# Minibinder mutations against bacterial glycine cleavage system H protein

Target, glycine cleavage system H protein: MKFTEEHEWLREEDGEMVVGITIHAAEQLGDVVFVELPEEGTVVSKDDEVVVIESVKAASDILAPVDGEITEVNSALADNPSLVNEDPQGDAWFFKMKISDPSQLDEFMDEAGYQKFIG

Starting binder: SALGLLRRLMKGLRERVAEDRLEAAIRELGERFRRIVREARSEEEVIRRGLRAFEEVLAKAQQ

All complexes here are computed models, and all binding outcomes are predicted from them rather than measured.

## Around target Val56 and Val33

Trial 1 gives the starting binder, the initial template, lysine in place of both Arg7 and Ile26. Arg7 forms salt bridges with target Glu49 and Asp61, and Ile26 rests against target Val56. Predicted affinity falls sharply. No reliable complex emerges, but a charge replacing the hydrophobic contact at position 26 is a plausible cause.

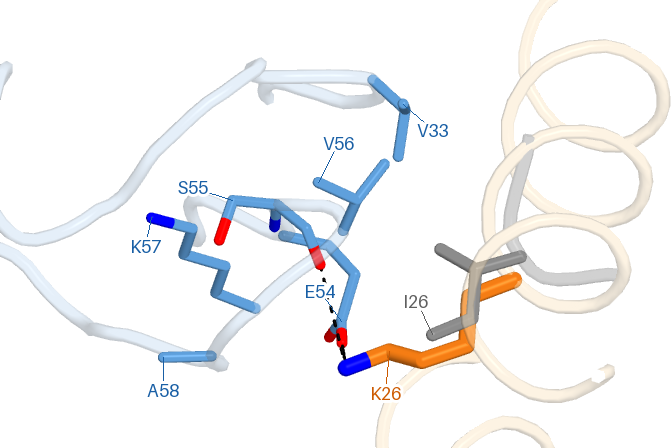
Lysine (new, orange) in place of binder Ile26 (old, gray), with target Val33 and Glu54 through Ala58 in blue. Each close-up shows one of several predicted models, with close polar atoms joined by dashes; some don't hold up in repeat predictions, and the text doesn't count them.

Trial 2 puts glutamine in place of binder Arg14, which hydrogen-bonds to the target backbone from Ser55 to Lys57, and lysine in place of Arg27, which pairs with target Asp31. The variant is a poorer predicted binder. Its placement is uncertain, though either shorter side chain might fail to reach its partners.

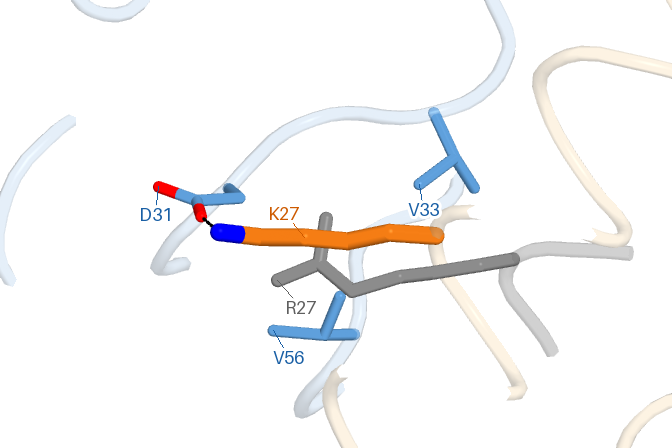
Lysine in place of binder Arg27, with target Asp31, Val33 and Val56.

Trial 3 has alanine in place of binder Gly30, which only grazes target Val33 and Phe34. Predicted affinity rises, and this becomes the template. Ala30 settles against target Val33, so its methyl probably fills a small gap while steadying the binder's second helix.

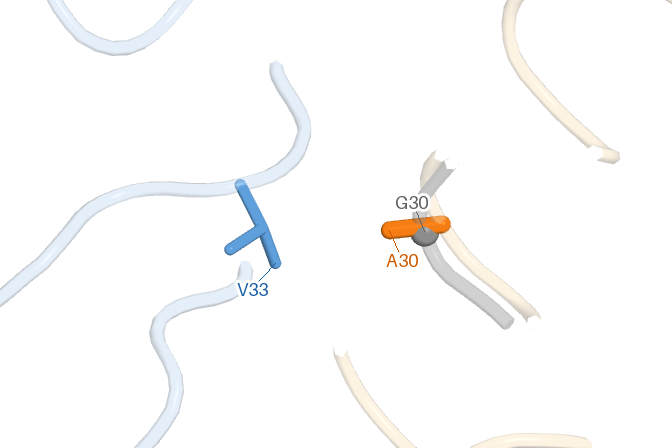
Alanine in place of binder Gly30, with target Val33.

Trial 4 combines tyrosine in place of binder Phe33 with proline in place of Arg34. Both originals touch target Phe34, and the arginine also contacts target Pro81 and hydrogen-bonds to the backbone of target Val33. Together the mutations are predicted to be very harmful. Both new residues touch only target Phe34; proline cannot donate the hydrogen bond and may also distort the helix.

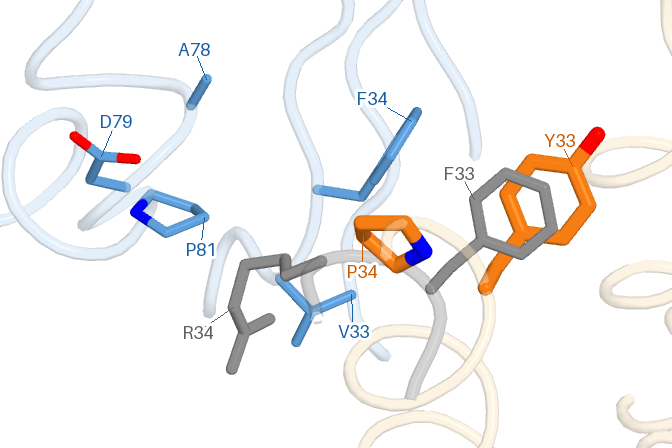
Tyrosine and proline in place of binder Phe33 and Arg34, with target Val33, Phe34 and Pro81.

Trial 5 uses histidine in place of binder Arg27, the partner of target Asp31, and leucine in place of Phe33, which lies against target Phe34. Predicted affinity is much lower. Leucine keeps its contact, while histidine touches target Val33 and Val56 but loses the salt bridge, which likely explains part of the drop.

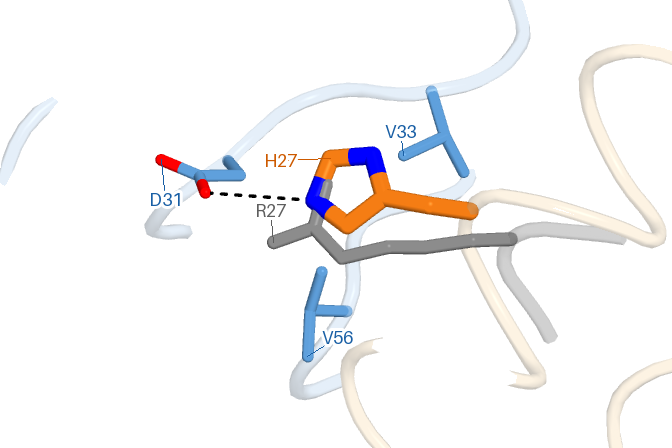
Histidine in place of binder Arg27, with target Asp31, Val33 and Val56.

Trial 6 sets isoleucine in place of binder Met10, which touches target Glu54, and glycine in place of Ala30, which touches target Val33. The variant is predicted to bind far more weakly. Isoleucine still meets target Glu54, but glycine hardly reaches target Val33. Undoing trial 3 probably costs something, and the branched isoleucine may add to it.

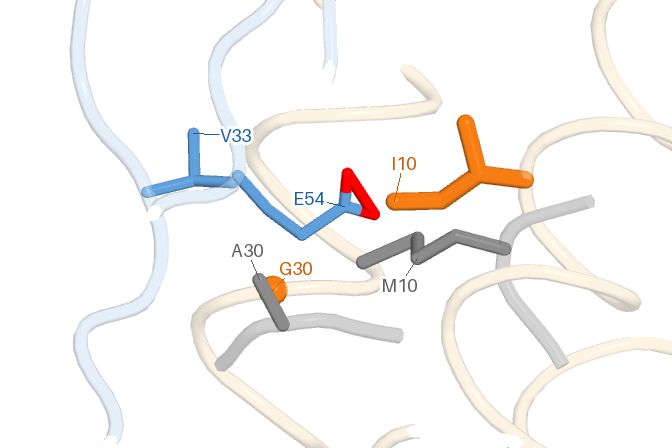
Isoleucine and glycine in place of binder Met10 and Ala30, with target Val33 and Glu54.

Trial 7 puts valine in place of binder Arg7, which bonds to target Asp61 and the Ser60 backbone, and isoleucine in place of Arg34, which bonds to the backbone of target Val33. Predicted affinity falls steeply. There is no dependable model of the contacts, but neither hydrocarbon side chain could supply those polar bonds.

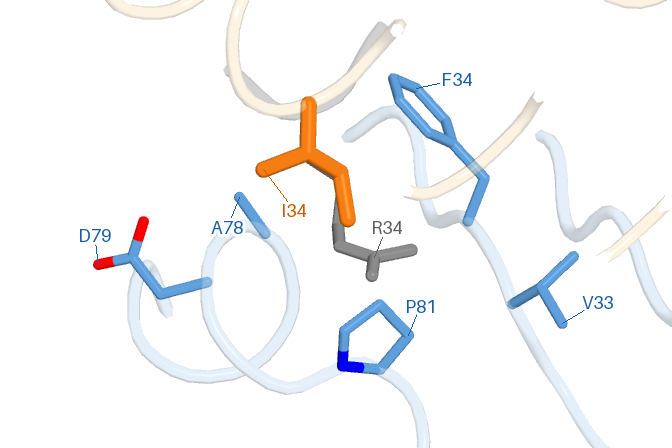
Isoleucine in place of binder Arg34, with target Val33, Phe34 and Pro81.

Trial 8 tries glutamate in place of binder Arg27, paired with target Asp31, and phenylalanine in place of Ala30, next to target Val33. This is a much poorer predicted binder, with no trustworthy placement. Repulsion between the acids and crowding by the ring could both contribute.

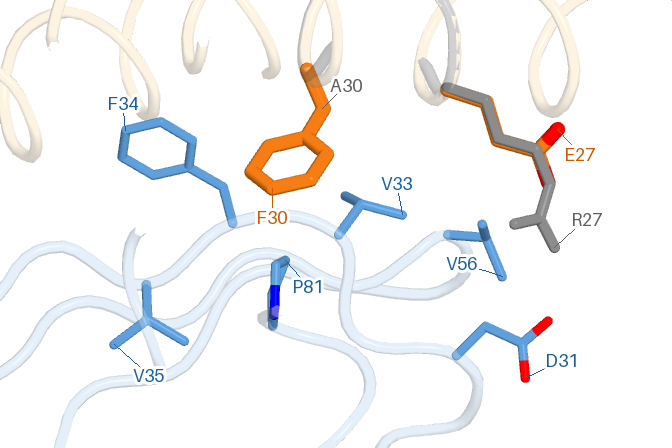
Glutamate and phenylalanine in place of binder Arg27 and Ala30, overlaid on the template's pose, with target Asp31, Val33, Phe34 and Val56.

## Around target Phe34 and Glu36

Trial 9 has phenylalanine in place of binder Leu6, which leans on target Phe34. The mutation is predicted to be harmful. The ring keeps that contact and reaches target Glu54, and binder Arg38 gains a salt bridge to target Asp79, so the contacts do not explain the loss.

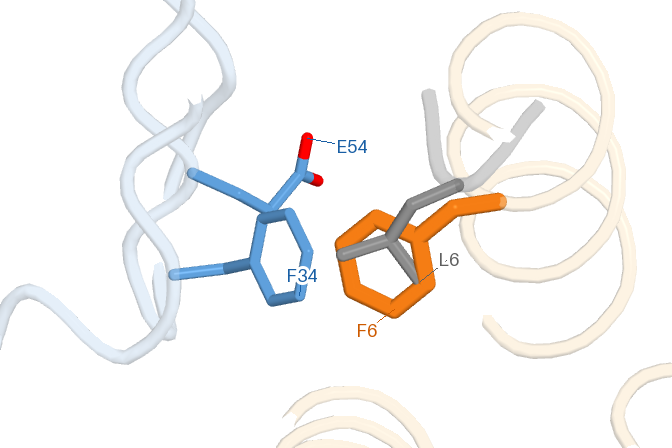
Phenylalanine in place of binder Leu6, with target Phe34 and Glu54.

Trial 10 puts arginine in place of binder Leu3, a loop residue lying against target Glu36. The variant is predicted to bind more tightly and becomes the template. Arg3 forms a salt bridge with that glutamate, and a positive charge probably suits this acidic patch better than a hydrocarbon does.

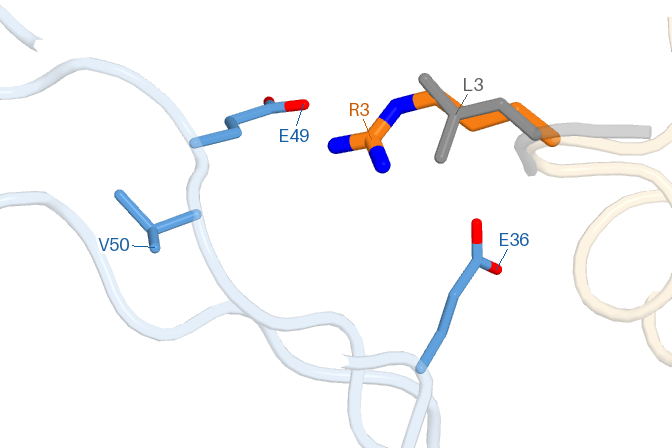
Arginine in place of binder Leu3, with target Glu36, Glu49 and Val50.

Trial 11 combines alanine in place of binder Leu6 with methionine in place of Phe33, both in contact with target Phe34. Predicted affinity is higher, and both mutations join the template. Each keeps its contact. Binder Arg14 and Arg38 gain salt bridges to target Glu54 and Asp79 respectively, while binder Ile26 leaves target Val56. Less bulk around the target's ring may let the helices seat better, though neither mutation can be credited alone.

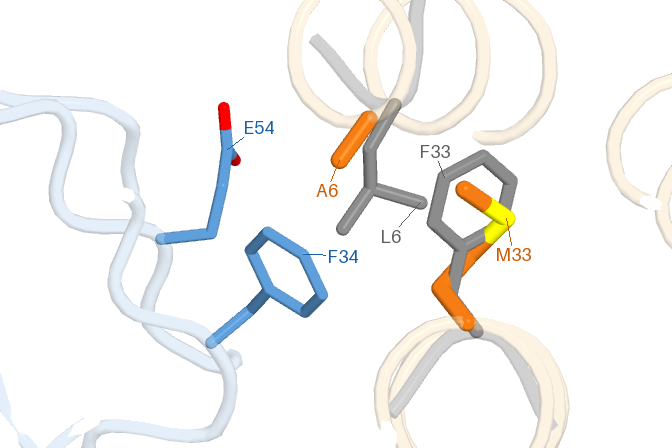
Alanine and methionine in place of binder Leu6 and Phe33, with target Phe34 and Glu54.

## Around target Asp61 and Glu54

Trial 12 tests lysine in place of binder Arg7, which now touches target Val52 and pairs with target Asp61. The mutation is predicted to be harmless but is not carried forward. Lysine preserves both contacts, which points to position 26 as the likelier problem in trial 1, although the template differed.

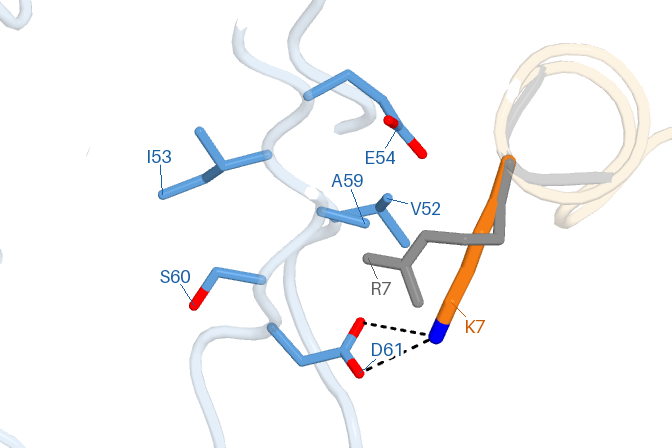
Lysine in place of binder Arg7, with target Val52, Ala59 and Asp61.

Trial 13 uses glutamine in place of binder Arg7, the partner of target Asp61, and phenylalanine in place of Ala30, beside target Val33. Predicted affinity is far lower, and the complex cannot be modeled with confidence. Trial 8 shares the ring at position 30, making crowding there a reasonable suspect.

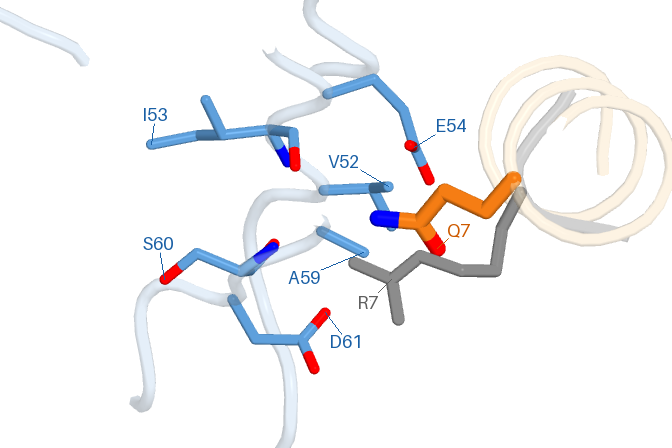
Glutamine in place of binder Arg7, overlaid on the template's pose, with target Val52, Ala59 and Asp61.

Trial 14 sets tyrosine in place of binder Arg7, the contact for target Val52 and Asp61. Predicted affinity is about level, and the template stays. Tyrosine lies against target Ala59 instead, and binder Met10 picks up target Phe34. The salt bridge seems dispensable, at least when new packing replaces it.

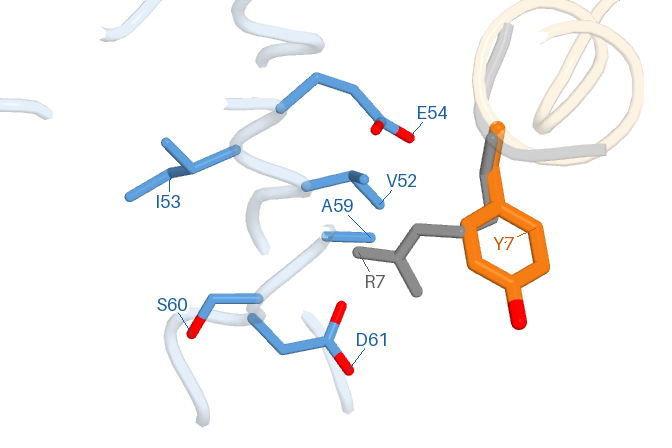
Tyrosine in place of binder Arg7, with target Val52, Ala59 and Asp61.

Trial 15 has phenylalanine in place of binder Met10, which meets target Glu54, and glycine in place of Ala30, which meets target Val33. The pair is predicted to be harmless, leaving the template as it is. Glycine makes little contact, but the new ring spans target Val33, Phe34 and Glu54. It may make up for the missing methyl in a way the isoleucine of trial 6 cannot.

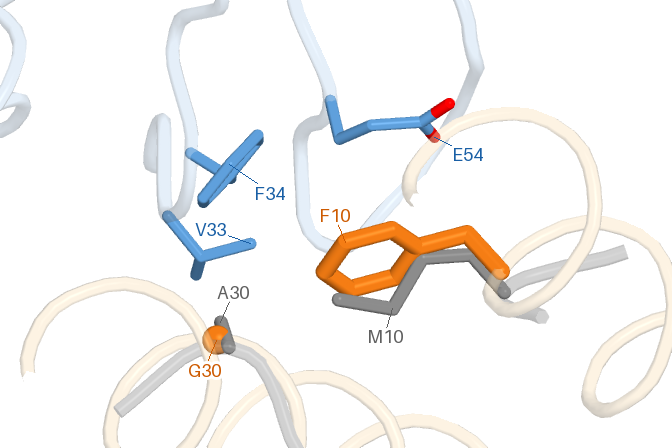
Phenylalanine and glycine in place of binder Met10 and Ala30, with target Val33, Phe34 and Glu54.

## The binder's loops and target Asp31

Trial 16 puts lysine in place of binder Arg3, which pairs with target Glu36 and hydrogen-bonds to the backbone of target Val50. Predicted affinity hardly changes, and the template keeps arginine. Lysine only brushes target Glu36, so a nearby positive charge may matter more than a particular salt bridge.

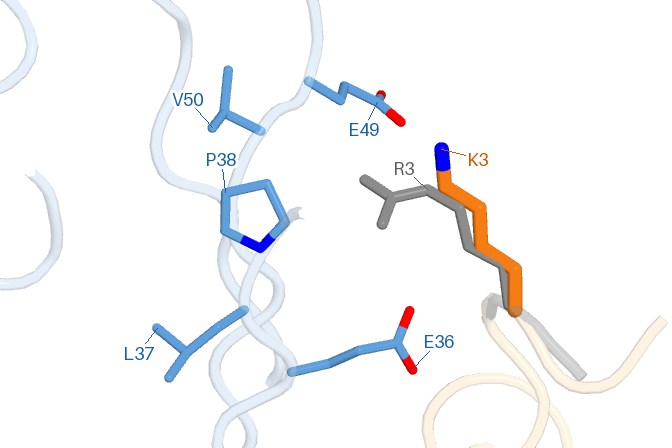
Lysine in place of binder Arg3, with target Glu36, Glu49 and Val50.

Trial 17 tries glutamate in place of binder Arg41, a loop residue without lasting target contact. The variant is a comparable predicted binder and is not kept. Glutamate also finds no steady partner, so the site is probably too remote for its charge to matter.

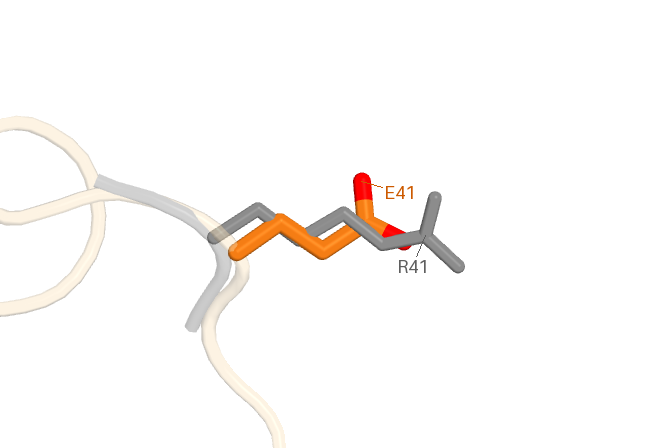
Glutamate in place of binder Arg41, with no target residue near enough to draw.

Trial 18 combines tyrosine in place of binder Gly4, whose backbone hydrogen-bonds to target Glu36, with asparagine in place of Met10, which touches target Glu54. Predicted affinity falls a long way, and the contacts are uncertain. Tyrosine may crowd the interface or reshape the loop, and asparagine may be too short and polar to pack well.

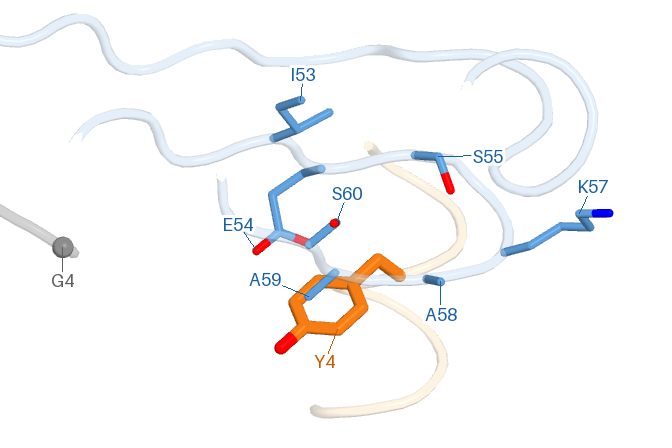
Tyrosine in place of binder Gly4, overlaid on the template's pose, with target Ile53, Glu54, Ala58 and Ala59.

Trial 19 has only glutamate in place of binder Arg27, which pairs with target Asp31 and touches target Val56. The variant is predicted to bind more weakly and is set aside. Glutamate retains target Val56 but loses target Asp31, probably through repulsion. The larger loss in trial 8, on an earlier template, suggests an added cost from phenylalanine at position 30.

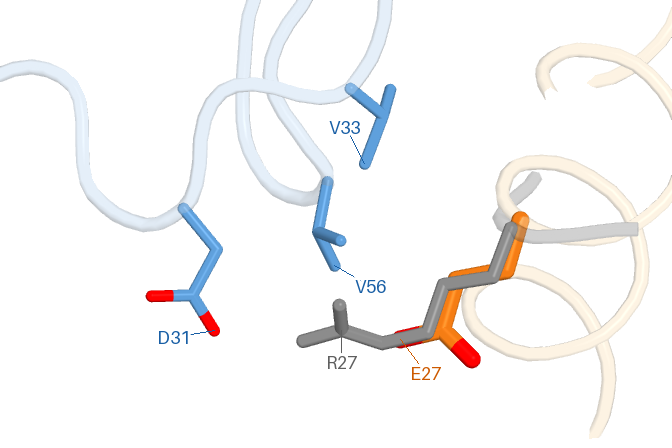
Glutamate in place of binder Arg27, with target Asp31, Val33 and Val56.

## The whole interface

The best design of the series carries arginine in place of Leu3, alanine in place of both Leu6 and Gly30, and methionine in place of Phe33. Its predicted affinity is far higher than the starting binder's, and its interface is modeled with confidence.

Final binder: SARGLARRLMKGLRERVAEDRLEAAIRELAERMRRIVREARSEEEVIRRGLRAFEEVLAKAQQ

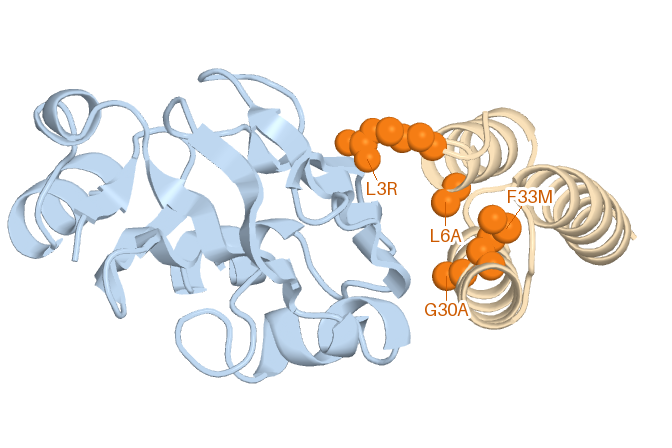
The final complex, with the target pale blue, the binder pale orange and side chains that differ from the start as orange spheres.

The predictions favor positive charges facing the target's acids: arginine or lysine at binder position 3 near target Glu36, and arginine at 27 against target Asp31. Binder Arg14 and Arg34 hydrogen-bond to the target backbone and look worth keeping, although neither is changed alone. Binder position 7 is more permissive, accepting arginine, lysine or tyrosine.

Around target Val33 and Phe34, the models prefer modest hydrophobic side chains: alanine at binder position 30, and alanine at 6 together with methionine at 33. Position 10 suits methionine, or phenylalanine when 30 is glycine. The predictions argue against phenylalanine at 6 and glutamate at 27. On the weaker evidence of paired mutations, they also discourage tyrosine at 4, isoleucine or asparagine at 10, lysine at 26, phenylalanine at 30 and proline at 34.